Side-chain swaps in a minibinder against a heme-binding protein

The starting design is a 67-residue helical minibinder, and it has no reliably predicted way of sitting on its target, a heme-binding protein from Alphaproteobacteria. All structures and outcomes here come from computation, and none from an experiment.

Target sequence: MALVLQKASLTMDAARRIAEAAVARAEQDGLKIAVAVVDQEGAPLALLRMDGVPAPIAEFALDKAYTAAVTGAKTKDFFEHIDSSPALRLGLISRSRLLVWGGGVPAGVDGQIAGGVGVSGGPEEADIACAQHALDAVLGG

Starting design: SSVEELVKEVFNGKEKELEEMAEEIARKGNELMRRQLERLLRYYQRGEITKEQARPILEQMLREVNQ

Structure prediction before any mutation:
Amino acid sequence: MALVLQKASLTMDAARRIAEAAVARAEQDGLKIAVAVVDQEGAPLALLRMDGVPAPIAEFALDKAYTAAVTGAKTKDFFEHIDSSPALRLGLISRSRLLVWGGGVPAGVDGQIAGGVGVSGGPEEADIACAQHALDAVLGG
Amino acid sequence: SSVEELVKEVFNGKEKELEEMAEEIARKGNELMRRQLERLLRYYQRGEITKEQARPILEQMLREVNQ
């Protein structure tokens, strides 16, 4: 019987490349965003805040990345899940960082959640597209 | 106080479109959405974000509570 688990978690280098790819996609689309990438535990690995994007928008990006990593779900989809469970809602209310609107996407590697990406600053669909594009570009989808 | 009271305090009859969006989000949102609305409103109230920066976030929140 093994005494430990092995878990995949994003490296700093992967997170840097993901963050850069999200910014590149936003630049291509004429958008100003903040992007955050966190590891399997939800700990920050990278944060890029484009010029003119205020700090609170970057905080939302971090919260989206955290939420996606720890729940394993896109932040857009998480709202419906928690709304169906009174016990889950009560347990999550004390957590100041969880977010329930779109722009956070879990980073999957070989069937495991290895981290999360969060994008804020643009319209919801654009934030999600930047996050998903960045993951696809670096991790192959 | 409640997030509904905060919406009225922050907008105080100004920016009626944004106030109406925030009121609907507060009414329809679960506790997590209401907490995040409170955070957004306090950033806006303190001048840390502009209304132009808050609007797309309010639109995202509104879409979520209407889906």
């Amino acid at each position: 019987m093994a005494l430990v688990l092995q878990k995949a978690s994003l490296t700093m280098d992967a997170a840097r490349r993901i963050a850069e790819a999200a910014v590149a996609r936003a630049e291509q689309d004429g958008l100003k965003i903040a992007v955050a990438v966190v590891d399997q535990e939800g700990a920050p690995l990278a944060l890029l805040r484009m010029d003119g994007v205020p700090a609170p928008i970057a905080e939302f990006a971090l919260d989206k990345a955290y939420t996606a990593a720890v729940t394993g779900a896109k932040t857009k989809d998480f709202f419906e899940h928690i709304d169906s469970s009174p016990a889950l809602r009560l347990g999550l209310i004390s957590r100041s960082r969880l977010l329930v609107w779109g722009g956070g996407v879990p980073a999957g590697v070989d069937g495991q959640i290895a981290g999360g990406v969060g994008v804020s600053g643009g319209p919801e669909e654009a934030d999600i597209a930047c996050a998903q594009h960045a993951l696809d570009a670096v991790l192959g989808g | 106080s409640s997030v509904e009271e905060l919406v009225k305090e922050v907008f105080n009859g100004k920016e009626k479109e944004l106030e109406e969006m925030a009121e609907e989000i507060a009414r329809k949102g679960n506790e997590l959405m209401r907490r995040q609305l409170e955070r957004l409103l306090r950033y806006y109230q303190r001048g840390e974000i502009t209304k132009e920066q808050a609007r797309p976030i309010l639109e995202q929140m509104l879409r979520e509570v209407n889906q």

Each candidate makes its swaps in the current lead and is compared with it, beginning with the starting design. Swaps always refer to the binder, and target residues are marked as such.

1. Problem: What happens with Y43T+Q53V, in the binder's third and fourth helices? Solution: The pair is predicted to be harmful. Both new residues branch at the beta carbon, which helices tend to dislike, but neither design settles convincingly on the target, so contacts cannot explain the result. The starting design stays.

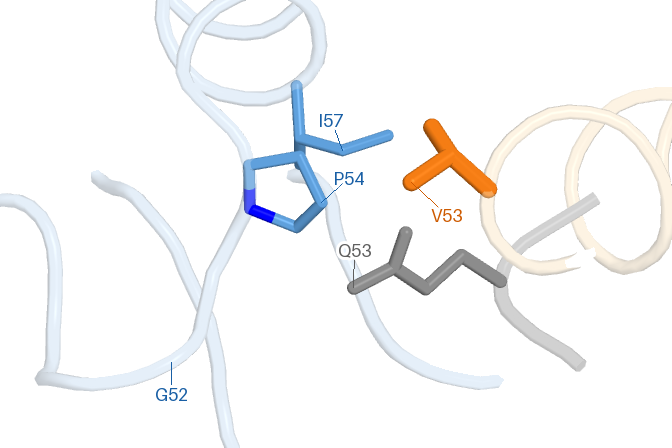
The Q53V swap near target G52, P54 and I57, with the old side chain in gray, the new one in orange and target residues in blue. Dashes in these pictures mark polar contacts in a single prediction; a bond that most other predictions lack is treated as absent in the text.

2. Problem: How does R35L+L40V, both in the third helix, compare? Solution: It is predicted to be neutral. One swap removes a positive charge and the other shortens a hydrophobic side chain, yet the binder's placement remains uncertain. Neither is kept.

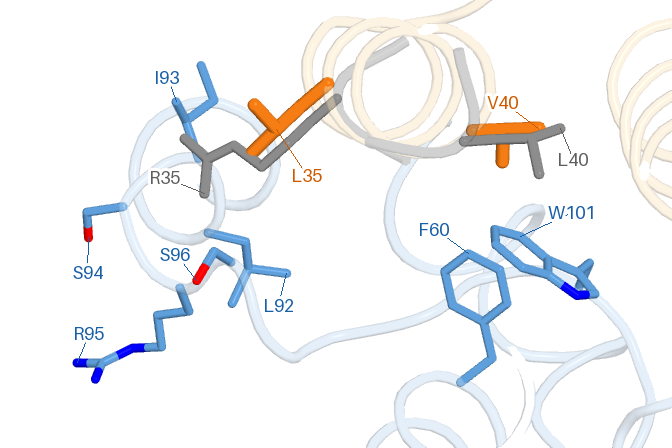
R35L and L40V, shown with target F60, I93, R95, S96 and W101.

3. Problem: What follows from Q36N+E64R, in the third and fourth helices? Solution: This candidate outperforms the start in silico by a wide margin, and a well-defined pose appears. N36 hydrogen-bonds to the backbone of target L98 and V100 and lies against target L99 and W101. A short amide plausibly suits the exposed backbone of this loop. R64, with the charge reversed, forms a salt bridge to target E124 and rests along target K76 and F79. Either swap or both may be responsible, and the candidate becomes the current lead.

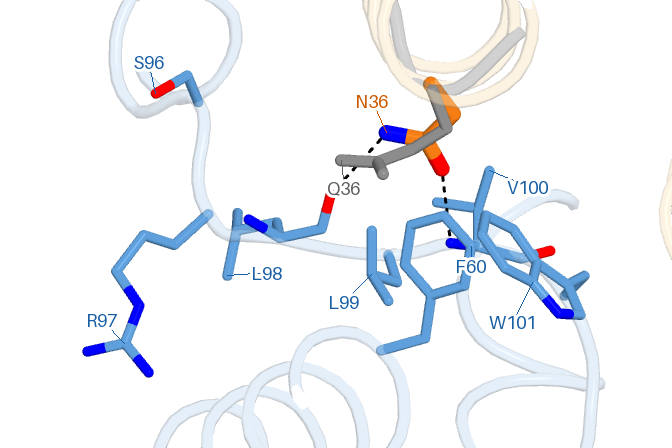
Q36N beside target L98, L99, V100 and W101.

4. Problem: What does Y43F+Q60E do to the third and fourth helices' contacts? Solution: It is predicted to be strongly deleterious. F43 still meets target P56 and F60, but without the hydroxyl it loses the hydrogen bond to target E59. E60 lies where glutamine did, against target W101 and E124, and so brings two negative charges together. The lost bond and the repulsion are both plausible costs, and the pair is dropped.

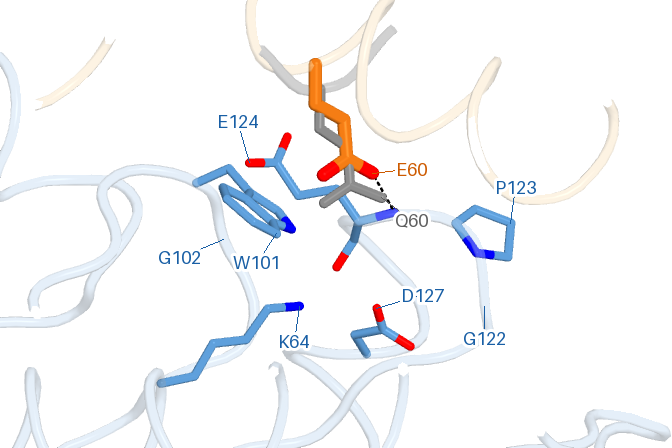
Q60E with target W101, G102 and E124.

5. Problem: Consider R39P+Q67L, in the third helix and at the C-terminus. How does it fare? Solution: It scores far below the current lead, and the pose is no longer dependable. R39 had formed a salt bridge with target D63 and leaned on target F60, whereas Q67 only grazed target E80. Proline removes the charge and interrupts a helix's backbone hydrogen bonding, making it the likelier cause, though it is not tested alone. The lead is unchanged.

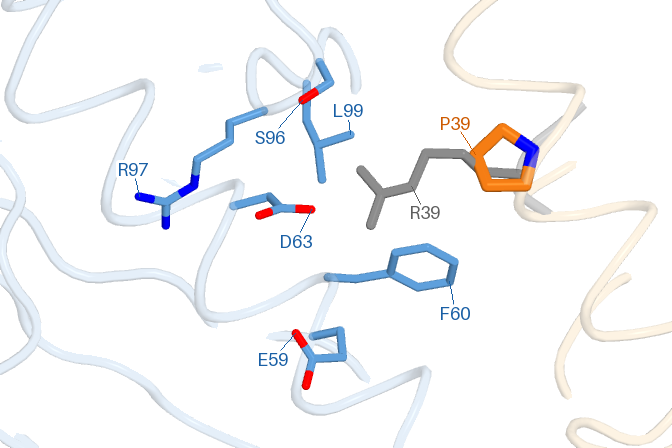
R39P near target E59, F60 and D63.

6. Problem: What about N30F+Q53D, in the loop before the third helix and in the fourth helix? Solution: The pair is predicted to be harmless, with no gain either. N30 touched target F79 and hydrogen-bonded to target D83. F30 gives up that bond but spreads across target F79, D83 and R89, perhaps an even trade. D53 meets target P54 as glutamine did. The swaps are not carried forward.

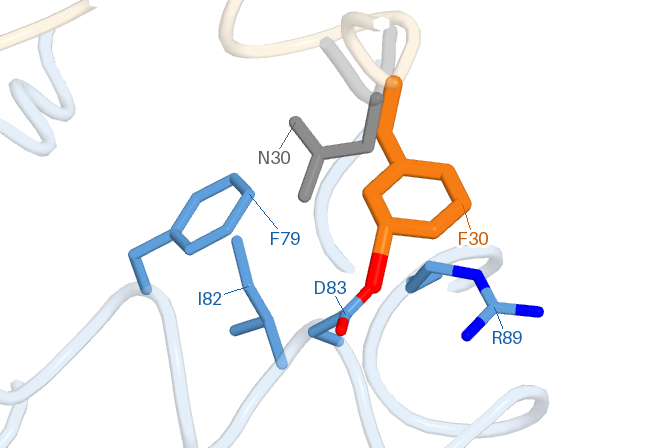
N30F among target F79, I82, D83 and R89.

7. Problem: What comes of two loop swaps, N30P+I49L? Solution: They are predicted to be beneficial. P30 gives up the bond to target D83 and nestles against target F79, I82 and R89. Nearby, the backbones of binder K28 and E31 gain hydrogen bonds to target R89, and E31 reaches target L90, suggesting that proline holds this turn in a useful shape. L49 extends isoleucine's contact with target P56 to target P54 and I57. The credit cannot be divided, and both swaps enter the current lead.

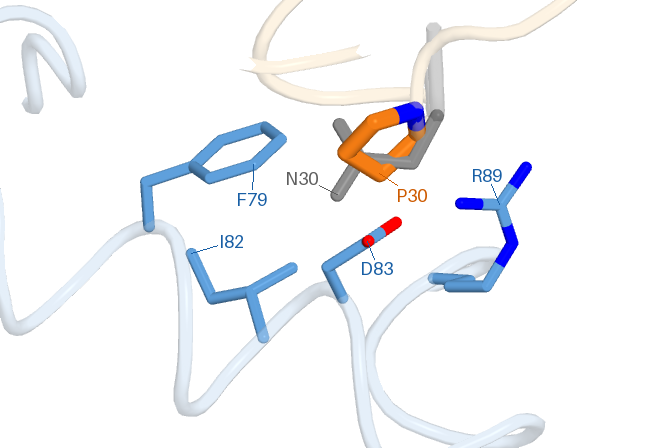
N30P among target F79, I82, D83 and R89.

8. Problem: How does the binder respond to R35N+E48I, in the third helix and the loop after it? Solution: It underperforms badly in silico. R35 had hydrogen-bonded to the backbone of target I93, while N35, apparently too short, only brushes target R95 and S96. I48 sits more firmly on target P56 than glutamate did, but binder K28 loses its bond to target R89 and binder L32 leaves target L92. A looser hold on that target loop may explain the drop. Neither swap stays.

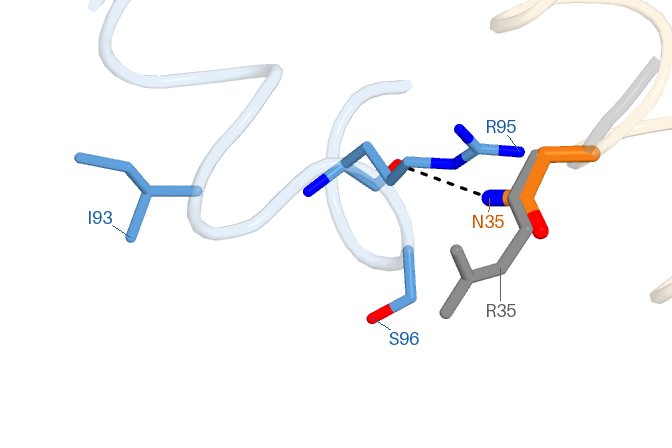
R35N beside target I93, R95 and S96.

9. Problem: What is the effect of L32F+M61A, in the third and fourth helices? Solution: It is predicted to be very harmful. L32 fits a hydrophobic cluster of target I82, L92, L98 and V100. F32 keeps I82 and V100 but trades the two leucines for target F79, and binder K28 and P30 lose their hold on target R89. The ring may fit poorly here. A61 still touches target W101, though with less surface to offer than methionine. The candidate is set aside.

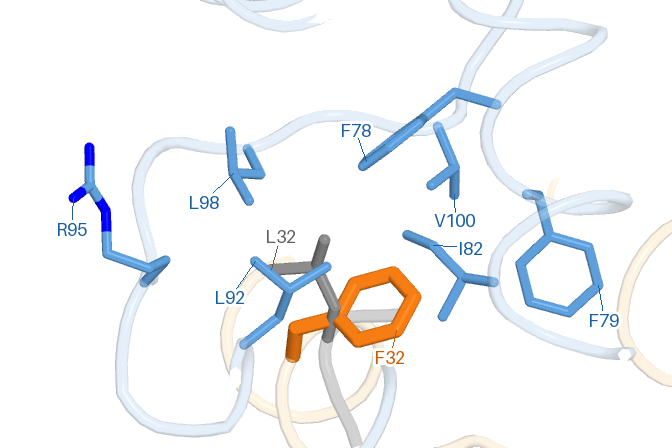
L32F with target F79, I82, L92, L98 and V100.

10. Problem: Where does P56N+I57P, which shifts a proline one step along the fourth helix, leave the design? Solution: It scores above the current lead. Binder P56 had no lasting contact, whereas N56 hydrogen-bonds to the backbone of target G122. P57 keeps isoleucine's contact with target W101 but not with target F60. Binder Q60 and R64 gain bonds to the backbone of target G102 and K76, respectively, and R64's charge no longer crowds that of target K76. The helix seems to seat better, and both swaps are adopted.

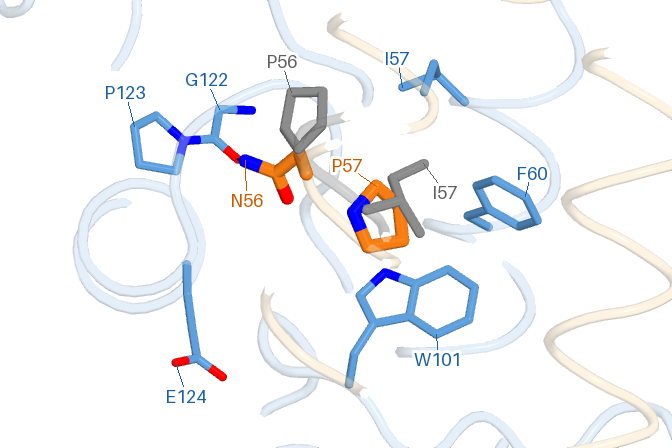
P56N and I57P with target F60, W101, G122 and E124.

11. Problem: What does Q53V+R64K, both in the fourth helix, bring? Solution: It is predicted to be highly deleterious. K64 retains the positive charge, the contact with target F79 and the bond to target K76's backbone, but loses the salt bridge to target E124 and the bond to target V100's backbone. Lysine has fewer hydrogen-bond donors than arginine. V53 shifts from target P54 to target I57, and binder residues 30 to 32 shed contacts. Either swap could be at fault, and neither is kept.

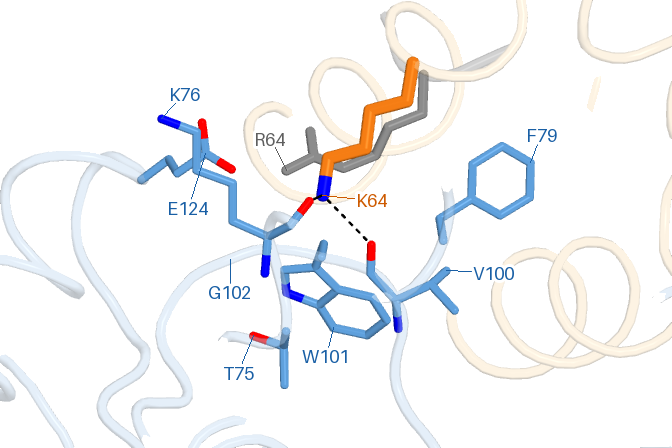
R64K with target K76, F79, V100 and E124.

12. Problem: And L32V+R64W, in the third and fourth helices? Solution: This pair is predicted to be neutral. V32 touches target I93 and V100 in place of leucine's cluster. W64 keeps only target F79, forfeiting the salt bridge and backbone bonds. Binder R35 gains a bond to target R95's backbone and binder L49 reaches target F60, but the contacts do not fully explain why so many losses are tolerated. Evidently neither L32 nor R64 is indispensable. The current lead stands.

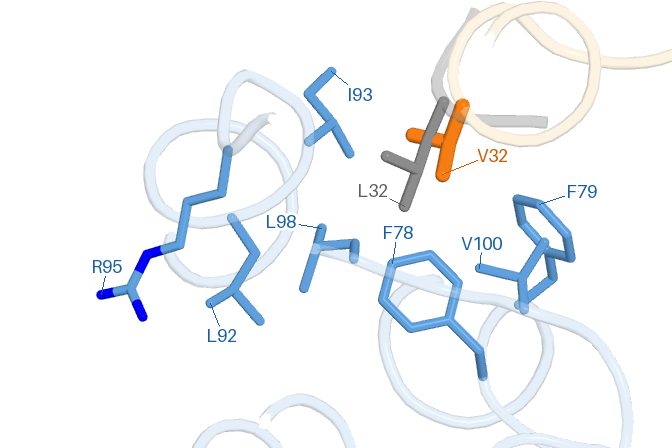
L32V with target L92, I93, L98 and V100.

13. Problem: How do two methionines, L32M+E48M, perform in the third helix and the following loop? Solution: They fall well below the current lead in silico. M32 keeps target I82, L98 and V100 but exchanges target L92 for target F78, and the backbone bonds from binder K28 and E31 to target R89 disappear. M48 touches target P56 as glutamate did. The longer chain at 32 may displace the neighboring turn, although the lost charge at 48 could also matter. Both are discarded.

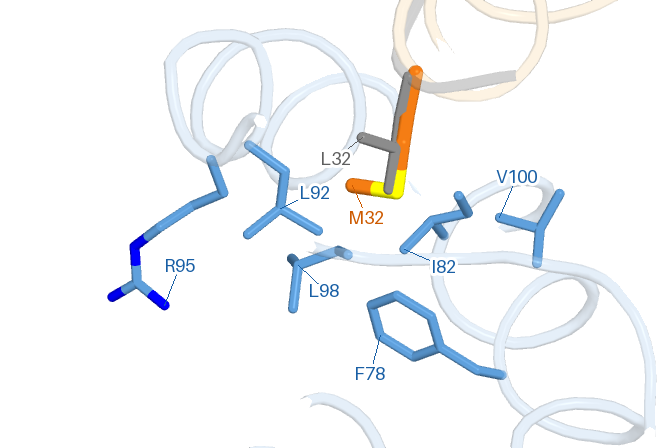
L32M with target F78, I82, L92, L98 and V100.

14. Problem: What results from the adjacent fourth-helix swaps Q60N+M61I? Solution: The pair is predicted to be markedly harmful. N60, one methylene shorter, still touches target E124 but loses target W101 and the bond to target G102's backbone, suggesting that reach matters. I61 adds target V100 to its contact with target W101, while farther off binder K28 and P30 let go of target R89. The lead does not change.

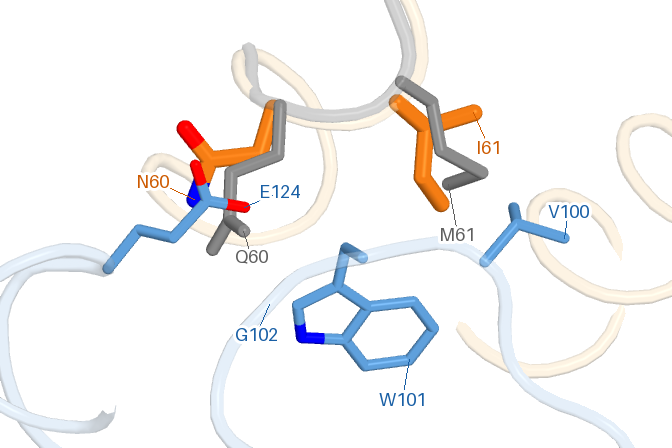
Q60N and M61I with target V100, W101, G102 and E124.

15. Problem: How does E31S+Q53Y, in the third and fourth helices, turn out? Solution: It scores level with the current lead. S31 preserves the backbone-to-backbone bond with target R89 and adds bonds to the backbone of target R89 and L90, while losing target I93. Y53 covers target I57 as well as target P54. Meanwhile binder R39 and Y43 lose their links to target E59, so gains and losses may cancel. Neither swap is retained.

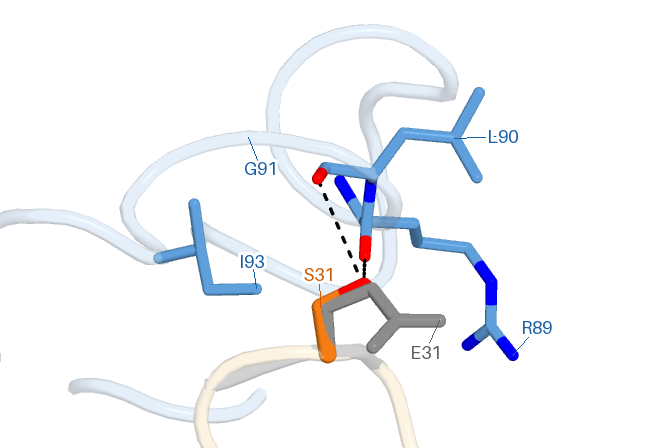
E31S beside target R89, L90 and I93.

16. Problem: What happens to the fourth helix with Q53I+R64H? Solution: The candidate underperforms sharply in silico. H64 stays against target K76 and F79 but, shorter and mostly uncharged, loses the links to target E124 and V100. I53 adds target I57, while binder K28 and E31 lose their bonds to target R89. Since a candidate with W64 tolerates losing the salt bridge, beta branching at 53, shared with candidates 1 and 11, is also suspect. The pair is dropped.

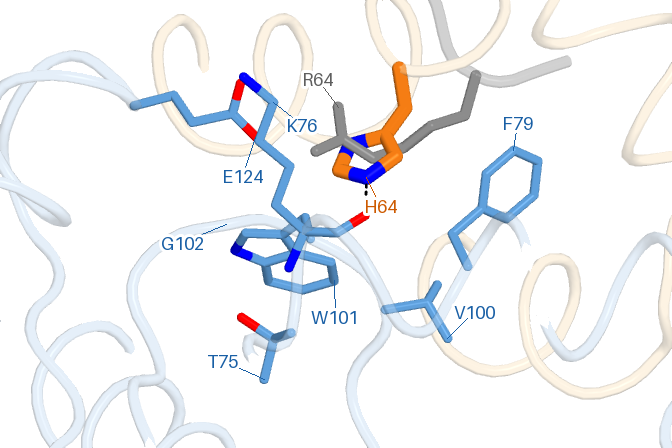
R64H with target K76, F79, V100 and E124.

17. Problem: What is the outcome of L32D+N56S, in the third and fourth helices? Solution: It is predicted to be severely deleterious. D32 abandons leucine's hydrophobic cluster for target F78 and F79, probably because a carboxylate is costly to bury, and binder K28 and P30 again lose target R89. S56 only skims target G122, where asparagine made a hydrogen bond. Both may contribute, and the current lead remains.

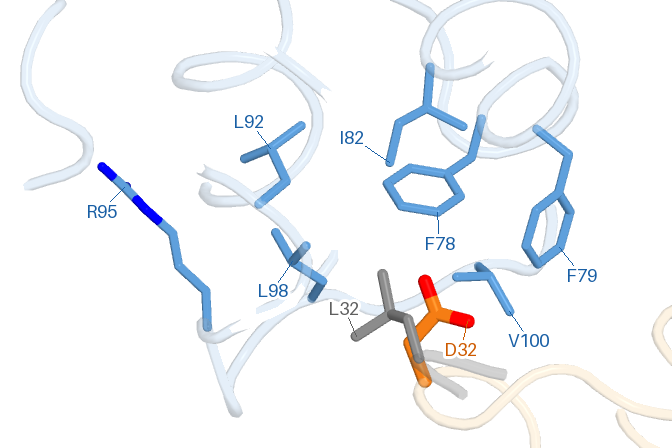
L32D with target F78, F79, I82, L92, L98 and V100.

18. Problem: What do two alanines, L40A+L62A, do in the third and fourth helices? Solution: They are predicted to be helpful. L40 rested against target F60, which A40 hardly reaches, and position 62 has no consistent target contact with either residue. Binder L49 now meets target F60, and binder M61 meets target V100. Less bulk may let the helices settle differently, but the contacts offer no firm explanation. Both swaps are kept.

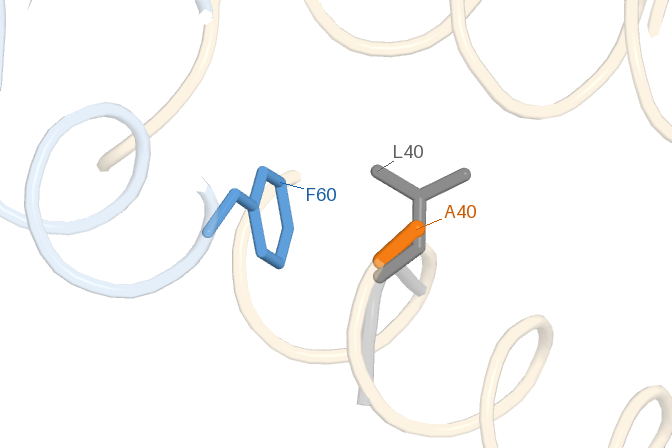
L40A next to target F60.

That candidate is the best overall, carrying N30P+Q36N+L40A+I49L+P56N+I57P+L62A+E64R. It scores far above the start, and its interface is predicted with confidence.

Final design: SSVEELVKEVFNGKEKELEEMAEEIARKGPELMRRNLERALRYYQRGELTKEQARNPLEQMARRVNQ

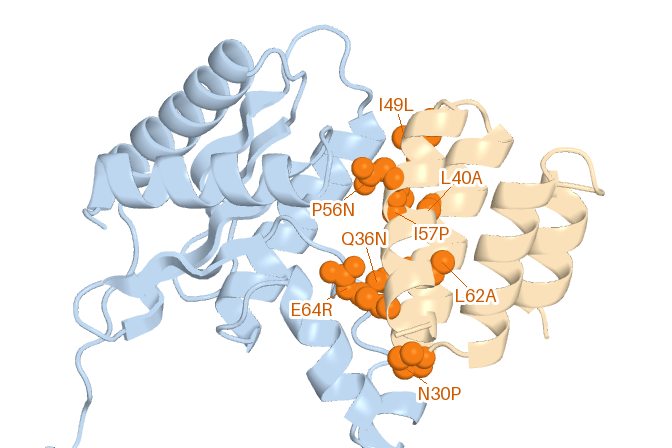
The whole final complex, with the target in pale blue, the binder in pale orange and side chains that differ from the start as orange spheres.

What does this target want from a binder? The predictions favor hydrogen bonds to its exposed loop backbone, flanked by well-fitted hydrophobic contacts, though paired swaps make each preference an inference. They favor a short amide at binder 36 for target L98 and V100, another at 56 for target G122, the longer glutamine at 60 for target G102, and arginine at 35 for target I93. Proline at 30 goes with a turn whose backbone bonds to target R89.

The target's acidic residues are best met by arginines: binder R39 for target E59 and D63, and binder R63 and R64 for target E124, with binder Y43 donating a hydrogen bond to target E59. For hydrophobic contact, the predictions favor leucine at 32 in the cluster around target I82 and V100, leucine at 49 against target P56, I57 and F60, and binder P57 and M61 against target W101. Alanine suffices at 40 and 62.

The changes to avoid, each seen in a pair that scores lower, are a bulky, long or charged residue at 32, proline at 39, an acid or shorter amide at 60, asparagine at 35, loss of the hydroxyl at 43, beta branching at 53, and lysine or histidine at 64.